# Design review: an antibody Fv against a Micromonospora PE family protein

Target, a PE family protein or one domain of it: MTEQSVLANLGQFEWDSTESVSYEVAIEAVSQAVAAITPLIATARQQDNDAAVAELINLRKQCIAARNELRPTDHQAIADATQHYRNLAEQLGRRAA

Starting Fv: VH: QVQLVQSGAEVKKPGASVKVSCKASGYTFTNHNINWMRQAPGQGLEWMGWINPDSGATTYADKFQGRVTFTLDTSISTAYMELSRLRSDDTAVYYCARLVSPVLAFFDYWGQGTLVTVSS VL: DVVMTQSPLSLPVTLGQPASISCRSSQSFLYGTGNGYIHWYLQKPGQSPQLLIYLVWALYSGVPDRFSGSGSGTDFTLKISRVEAEDVGVYYCMQYEKEPATFGQGTKLEIK

Predicted complex (target, then binder):
């Protein structure tokens, strides 16, 4: 086997490995955002803020749907989701504090 | 059914004052800040500030500081916006809107708008 | 003040075709360090504004899923996958991460 053949196989393997890791990172980012919403729902219920309860439940439902629709082969959606949902989790955590 | 119902259109002379009411129904009035926006004819939306119906606290956009006052009558779930020393460029539709919460800082319900016309 | 800049300002679209509206902020809403959120409103002819999308991408209750929002940093986009007659009006992006709350100039969507 030539050096060219080994490099070609290695590149293909690394692409598949990178794809799997990126997908798992995006899934975790969405899961953290979902987890950040739950205590906010409890706070809004305690305050009798029905509007906030309704929209936080709606937001959580949409996060869960987005996670379920995310595909390992959709690299742009993975990148967008990772960035977007990490920011969401952080901002919701900051606003709750 | 959440509603914000505003008072009717006003025609004023320059130098006068106008007071627009915003009556809320279908929710707990003290749970949501009331924000005020205006929209000059053919123009976009401009934020004027807010009032907290629970505490009475207010914030006014710098442009309106010293000319606008927000007040409440919580017994009738009503917010008021008074704009003084009117000039022709104050001609606009004025809106009240409620803030969903500090965490969800957007306006989910708006009043129908009140046209204020300032002309000589 | 954070300046919100929309494009296009006028958007004629054929029924059933997609539409896309851009909103750019003068300050970044970056991951991890900044205020991250813009919201989208529709003002139909003769009506007050109504909320469509909050937190960049979340659909307000009752808004059909042919609407979508995306973006980060300073660049945000609202998309309509298939324009319908009831979508006519002026679209505004809005930020309330910093006072004063500020709106884009508006994008007038019309059926041609």
């Amino acid at each position: 086997m030539t050096e060219q053949s080994v490099l070609a196989n290695l590149g293909q393997f690394e692409w598949d490995s990178t794809e799997s890791v990126s997908y798992e990172v995006a899934i975790e980012a969405v899961s953290q955002a979902v987890a950040a919403i739950t205590p906010l729902i409890a706070t809004a219920r305690q305050q009798d803020n029905d509007a906030a309860v309704a929209e936080l439940i709606n937001l959580r439902k949409q996060c869960i749907a987005a996670r379920n629709e995310l595909r390992p082969t959709d690299h742009q959606a993975i990148a967008d989701a990772t960035q977007h949902y990490r920011n969401l989790a952080e901002q919701l955590g900051r606003r709750a504090a | 059914q959440v509603q914000l119902v505003q008072s009717g259109a006003e025609v004023k002379k320059p130098g006068a004052s106008v007071k627009v009411s915003c009556k809320a129904s279908g929710y707990t009035f003290t749970n949501h800040n009331i924000n005020w926006m205006r929209q000059a004819p053919g123009q976009g939306l401009e934020w004027m500030g807010w009032i907290n119906p629970d505490s009475g606290a207010t914030t006014y956009a710098d442009k309106f500081q010293g000319r606008v006052t927000f007040t409440l009558d919580t017994s009738i779930s009503t917010a008021y916006m008074e704009l003084s020393r009117l000039r022709s460029d104050d001609t606009a539709v004025y809106y009240c809107a409620r803030l969903v919460s500090p965490v969800l800082a957007f306006f989910d319900y708006w009043g129908q708008g009140t046209l204020v016309t300032v002309s000589s | 003040d954070v300046v919100m800049t929309q494009s296009p300002l006028s958007l004629p679209v054929t029924l059933g075709q997609p539409a896309s509206i851009s909103c750019r902020s003068s300050q970044s809403f970056l991951y991890g360090t900044g205020n991250g959120y813009i919201h989208w409103y529709l003002q139909k002819p003769g009506q007050s504004p109504q909320l469509l999308i909050y937190l960049v991408w979340a659909l307000y209750s009752g808004v059909p899923d042919r609407f979508s929002g995306s973006g980060s940093g300073t660049d945000f986009t609202l998309k309509i996958s298939r324009v319908e007659a009831e979508d006519v009006g002026v679209y505004y992006c809005m930020q309330y991460e910093k006072e004063p709350a500020t709106f884009g100039q508006g994008t007038k969507l019309e059926i041609k």

Binder residues are marked HC (heavy chain) or LC (light chain), and unmarked residues belong to the target. Numbering runs sequentially along each chain. All structures and outcomes are computed predictions, not measurements.

The site is mostly helical. LC Trp57 lies against Leu59, Cys63, His84, Tyr85 and Leu88, while LC Tyr54, LC Tyr60 and LC Ser61 gather around Glu55. The third HC loop reaches Asn49, Ala52, Leu56 and Arg95.

## 1. LC p.Leu30Ile and p.Ser61Asn

LC Leu30 has no steady target contact, and LC Ser61 hydrogen-bonds to Glu55. The predicted verdict on swapping both is a greatly impaired binder. LC Ile30 only grazes Asp80, LC Asn61 loses the bond, and HC Val100 leaves Ala52. The missing bond is a plausible cause, though neither swap is tested alone.

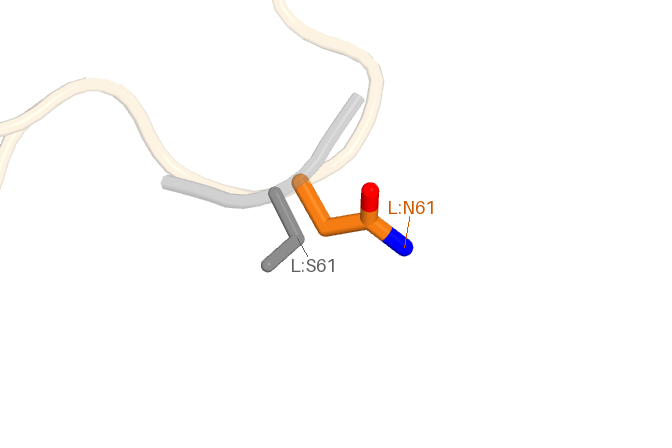
LC p.Ser61Asn, with the old binder laid onto the new pose, has the old side chain gray and the new one orange, while target residues, blue elsewhere, are too distant to draw. Here and below, any dashes link polar atoms that lie close in one sampled model; the description keeps to bonds found in a majority of the models.

## 2. LC p.Tyr54Phe and p.Tyr60Phe

Both tyrosines rest against Glu55. LC Tyr54, a framework residue, also touches Leu59 and hydrogen-bonds to Glu55 and Asn58. In the model, removing both hydroxyls leaves the binder about as sticky as before. The hydrogen bonds go, but LC Phe54 still meets Leu59 and LC Phe60 still meets Glu55, suggesting that the hydroxyls are dispensable. The start remains the running best.

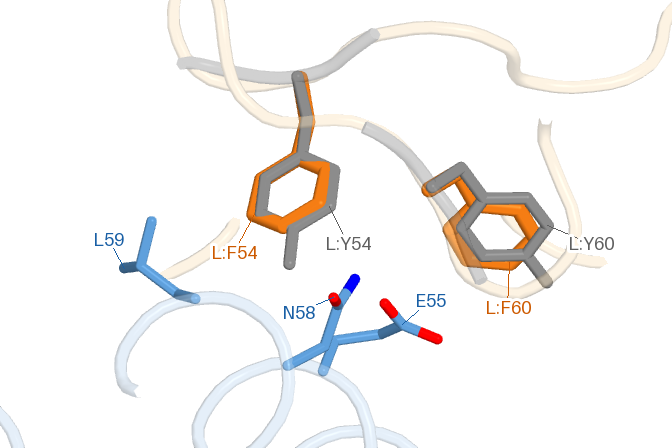
LC p.Tyr54Phe and p.Tyr60Phe appear with Glu55, Asn58 and Leu59.

## 3. HC p.Leu104Gln and LC p.Gly36Ala

HC Leu104 sits against Glu55 and Leu56, while LC Gly36 has no stable partner. This variant is predicted to bind far less strongly than the running best. No reliable pose emerges, so contacts cannot explain the loss. A polar amide may suit Leu56 poorly, but this round does not separate the swaps.

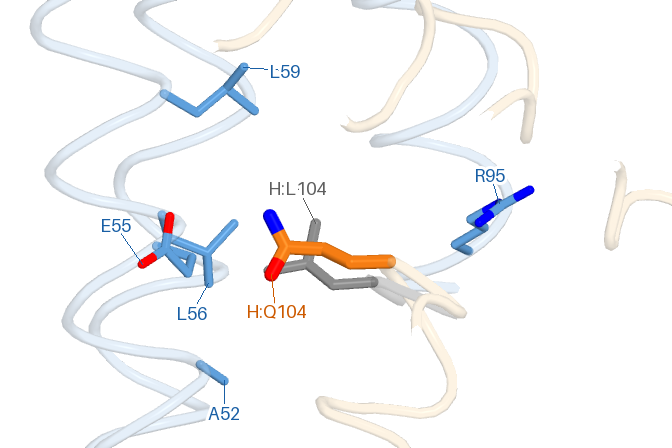
HC p.Leu104Gln is laid onto the earlier pose beside Ala52, Glu55, Leu56, Leu59 and Arg95.

## 4. HC p.Pro102Ala and p.Leu104Phe

In the third HC loop, HC Pro102 brushes Arg95 and HC Leu104 meets Glu55 and Leu56. The computed verdict is a severely impaired binder. Its placement on the target is uncertain. Phenylalanine may be too bulky here, or losing proline may loosen the loop.

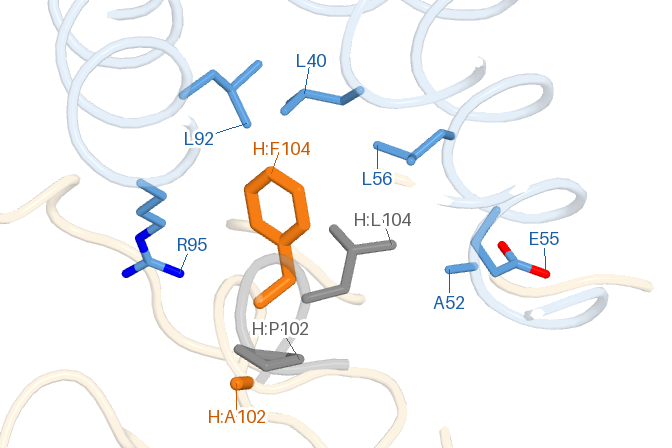
HC p.Pro102Ala and p.Leu104Phe are laid onto the earlier pose near Glu55, Leu56, Leu92 and Arg95.

## 5. HC p.Ser101Met and LC p.Tyr54Asn

HC Ser101 lightly touches Asn49 and Ala52, and LC Tyr54 engages Glu55, Asn58 and Leu59. These swaps render the modelled binder much less sticky. There is no dependable pose to inspect. Crowding by methionine and loss of the aromatic ring are both possible causes.

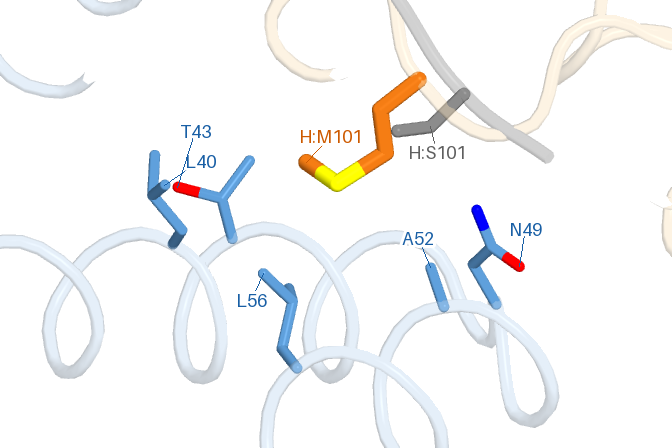
HC p.Ser101Met is shown with Leu40, Thr43, Asn49, Ala52 and Leu56.

## 6. HC p.Ser101Tyr

The same serine, beside Asn49 and Ala52, now changes alone. It seems from the prediction that the variant binds far less strongly than the running best. HC Tyr101 gains contact with Ala52 and Leu56, but HC Val100 loses both Ala52 and its backbone bond to Asn49, and HC Leu104 leaves Glu55. The large ring probably pushes its neighbours out of place.

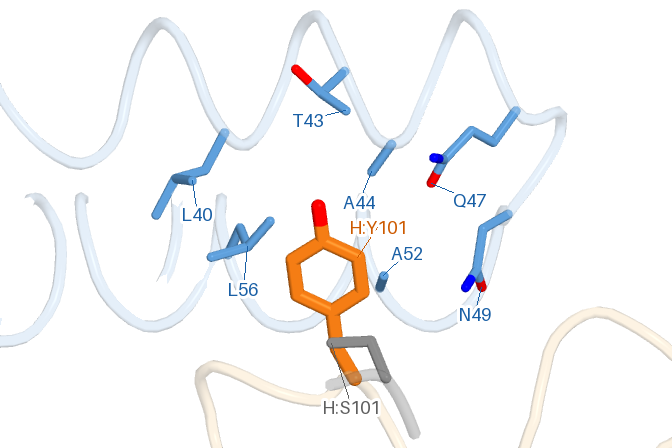
HC p.Ser101Tyr is drawn near Leu40, Asn49, Ala52 and Leu56.

## 7. LC p.Thr33Asn

LC Thr33, in the first LC loop, just reaches Glu90. The predicted verdict is an improved binder, which becomes the running best. LC Asn33 also only skims Glu90, while LC Ser72 gains a hydrogen bond to Gln83. The local contacts do not explain the gain, which may be indirect.

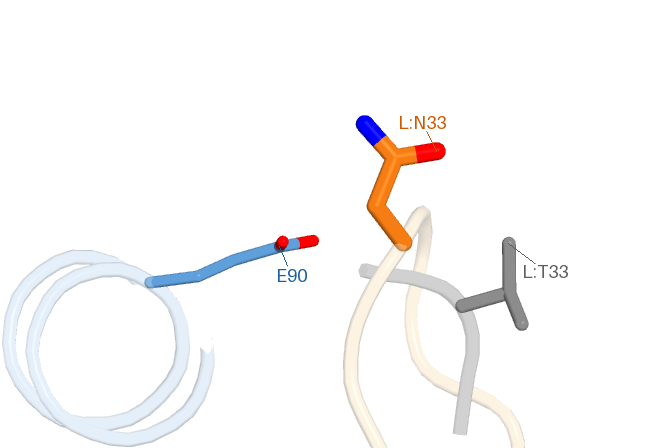
LC p.Thr33Asn appears beside Glu90.

## 8. LC p.Glu97Gln

LC Glu97, in the third LC loop, forms a salt bridge with Arg95. The neutral amide makes the modelled binder stickier and is carried forward. LC Gln97 hydrogen-bonds to Gln91 instead, and HC Asn31 gains a bond to the Gln47 backbone. The salt bridge may have been worth little after the cost of stripping water from its charges.

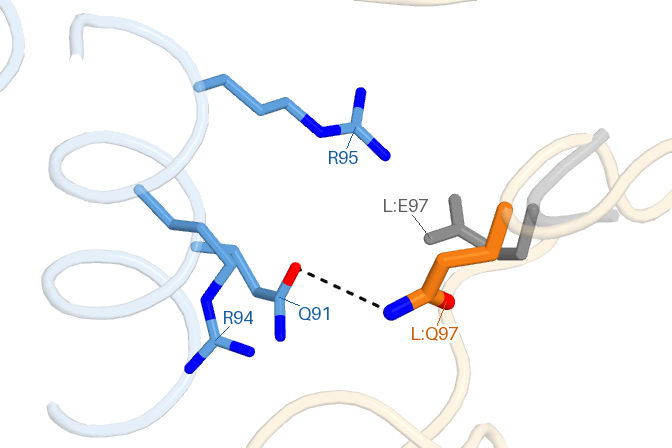
LC p.Glu97Gln is shown with Gln91, Arg94 and Arg95.

## 9. LC p.Tyr54Lys and p.Ser61His

Both old residues hydrogen-bond to Glu55. LC Tyr54 also covers Leu59, and LC Ser61 now bonds to Asn58 too. The variant is expected to bind far less strongly than the running best. It finds no trustworthy pose, despite offering a positive charge to Glu55. Loss of the ring, the small serine or both may be responsible.

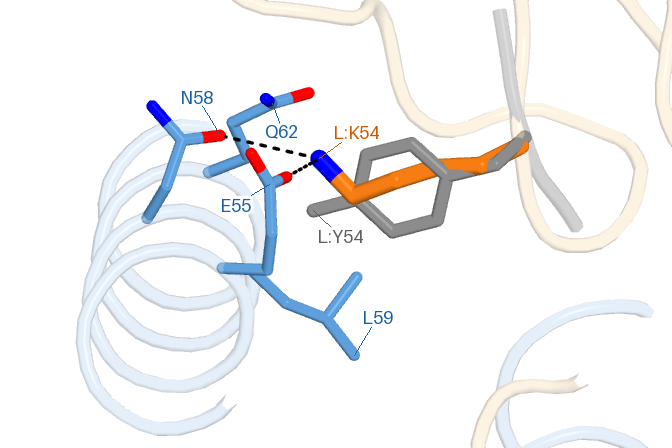
LC p.Tyr54Lys is drawn with Glu55, Asn58, Leu59 and Gln62.

## 10. HC p.Ala105Trp and LC p.Trp57Met

HC Ala105 grazes Arg95, while LC Trp57 lies against Leu59, Gln62, Cys63 and Tyr85. The computed verdict is an equivalent binder, so neither swap is kept. HC Trp105 leans on Arg95, and LC Met57 contacts only His84. The first LC loop gains contacts with Gln83, Arg94 and Arg95 but gives up packing against Asn87 and Arg94. Gains and losses may cancel.

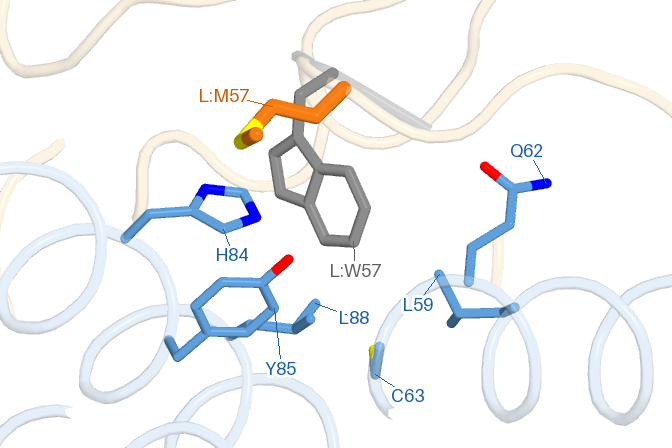
LC p.Trp57Met appears among Leu59, Gln62, Cys63, His84, Tyr85 and Leu88.

## 11. LC p.Tyr60Arg

LC Tyr60, in the second LC loop, rests on Glu55. Arginine leaves the modelled binder no more or less sticky and is not retained. It only brushes Glu55 and Asn58, while LC Tyr54 regains its Asn58 bond and LC Tyr31 leaves Arg94. No salt bridge appears, which may be why the charge brings no benefit.

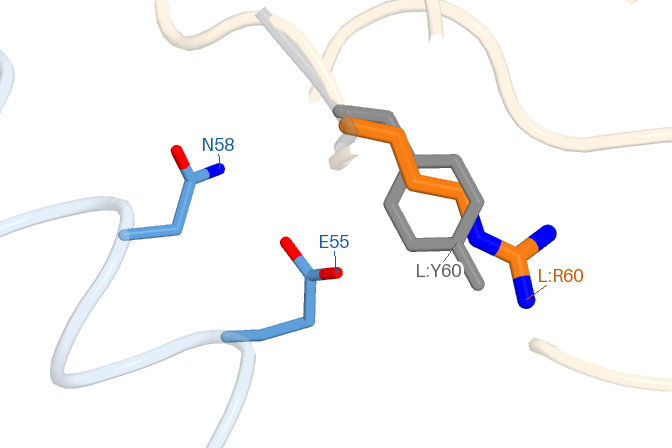
LC p.Tyr60Arg is shown beside Glu55 and Asn58.

## 12. LC p.Asn35Asp and p.Tyr54Phe

LC Asn35 touches Asn87, and LC Tyr54 bonds to Glu55 and covers Leu59. The variant is predicted to bind about as strongly as the running best, which stays unchanged. LC Asp35 merely skims Gln91, LC Tyr31 leaves Arg94, and LC Phe54 keeps Leu59. As in round 2, the hydroxyl seems to add little.

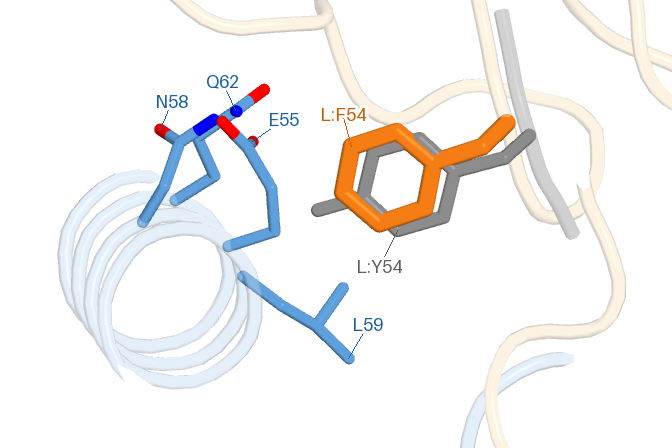
LC p.Tyr54Phe is drawn with Glu55, Asn58, Leu59 and Gln62.

## 13. LC p.Gly36Ala and p.Trp57Phe

LC Gly36 makes no lasting contact, while LC Trp57 meets Leu59, Gln62, Cys63 and Tyr85. The predicted verdict is an improved binder, and both swaps are kept. LC Ala36 reaches Gln91, and LC Phe57 settles among Leu59, His84, Tyr85 and Leu88. LC Val56 gains His84 and LC Tyr54 bonds to Asn58, though LC Asn35 leaves Asn87.

The added methyl, the smaller ring or both may improve the fit. Alanine's acceptance here also points to HC p.Leu104Gln as the likelier problem in round 3.

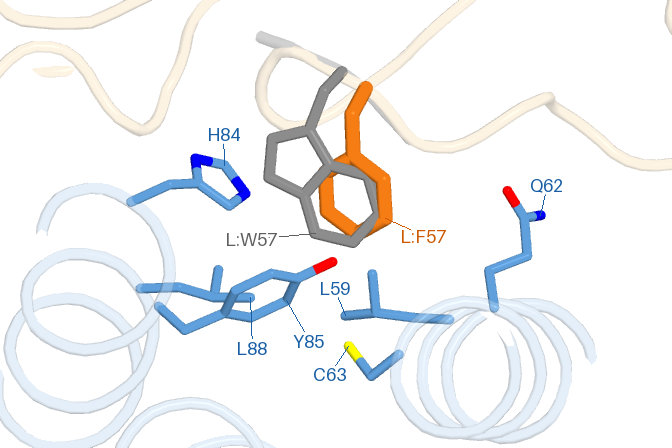
LC p.Trp57Phe appears among Leu59, Gln62, Cys63, His84, Tyr85 and Leu88.

## 14. HC p.Asp54Asn and p.Pro102Lys

HC Asp54, in the second HC loop, has no steady contact, and HC Pro102 now bonds to Arg95 through its backbone. The pair renders the modelled binder stickier and joins the running best. HC Lys102 keeps that bond, lies along Arg95 and hydrogen-bonds to the Ala97 backbone, while HC Asn54 remains unengaged. HC Val103 gains Ala96, and the LC Asn33 backbone bonds to Asn87. Lysine's reach to the target's end is a plausible reason, but neither swap is isolated.

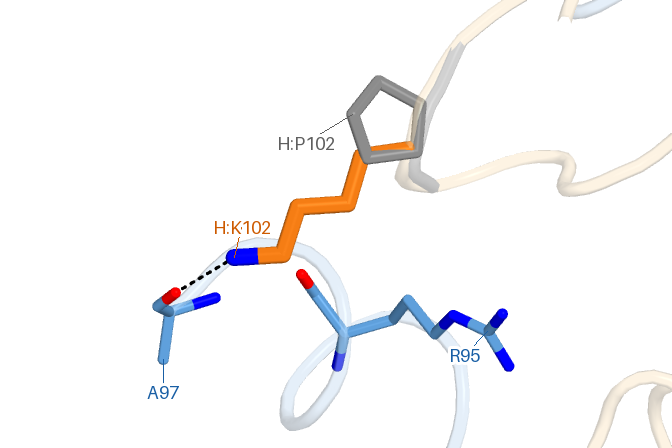
HC p.Pro102Lys is shown with Arg95 and Ala97.

## 15. LC p.Ala36Pro and p.Tyr60Ser

LC Ala36 touches Gln91, and LC Tyr60 touches Glu55. It seems from the model that this variant binds less strongly than the running best, so it is set aside. LC Pro36 spreads across Asn87, Leu88 and Gln91, while LC Ser60 only grazes Glu55 and Asn58. New LC bonds form to Leu59 and Arg95, but HC Asn31 loses Asp48, and HC Lys102 loses its Arg95 packing and Ala97 bond. The swaps may shift the Fv at the heavy chain's expense.

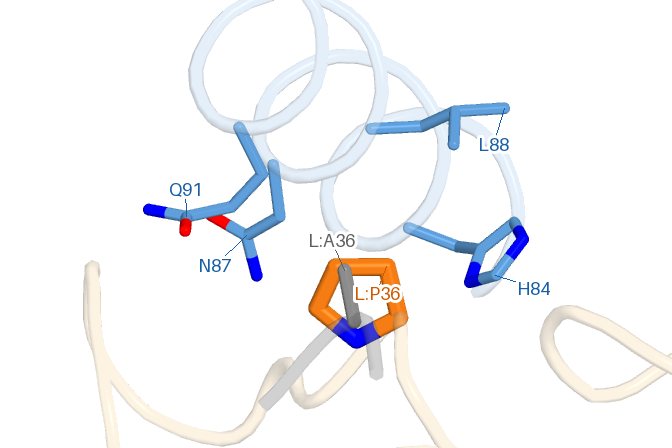
LC p.Ala36Pro is drawn with His84, Asn87, Leu88 and Gln91.

## The best design and what the target wants

The round 14 design ranks highest, with far better predicted binding than the start. It carries HC p.Asp54Asn and p.Pro102Lys, plus LC p.Thr33Asn, p.Gly36Ala, p.Trp57Phe and p.Glu97Gln.

Final Fv: VH: QVQLVQSGAEVKKPGASVKVSCKASGYTFTNHNINWMRQAPGQGLEWMGWINPNSGATTYADKFQGRVTFTLDTSISTAYMELSRLRSDDTAVYYCARLVSKVLAFFDYWGQGTLVTVSS VL: DVVMTQSPLSLPVTLGQPASISCRSSQSFLYGNGNAYIHWYLQKPGQSPQLLIYLVFALYSGVPDRFSGSGSGTDFTLKISRVEAEDVGVYYCMQYQKEPATFGQGTKLEIK

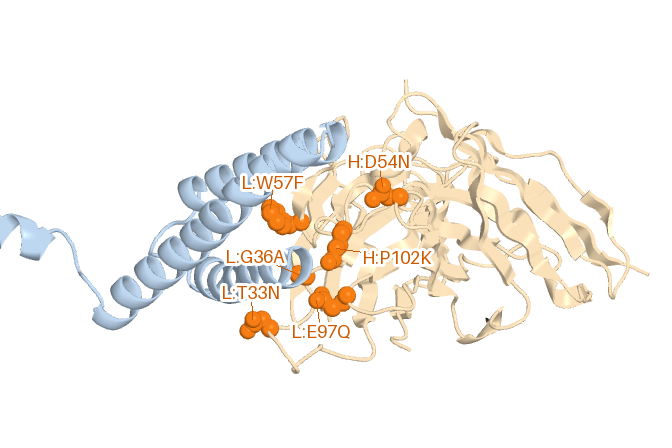
The whole final complex has the target in pale blue, the binder in pale orange and the side chains that differ from the start as orange spheres.

On the light chain, the predictions favor aromatic rings against Leu59: tyrosine or phenylalanine at LC 54, and phenylalanine at LC 57, tested together with alanine at LC 36. They also favor serine at LC 61 for Glu55, and neutral amides at LC 33 and LC 97 near Glu90 and Gln91. LC 60 accepts tyrosine, phenylalanine or arginine.

On the heavy chain, they favor a small residue at HC 101 that lets HC Val100 bond to Asn49, and leucine at HC 104 against Leu56. Lysine at HC 102, tested with asparagine at HC 54, appears to suit Arg95 and Ala97.

The predictions argue most directly against bulk at HC 101. On the weaker evidence of paired swaps, they also discourage glutamine or phenylalanine at HC 104, polar nonaromatic residues at LC 54, larger residues at LC 61, and proline at LC 36 combined with serine at LC 60.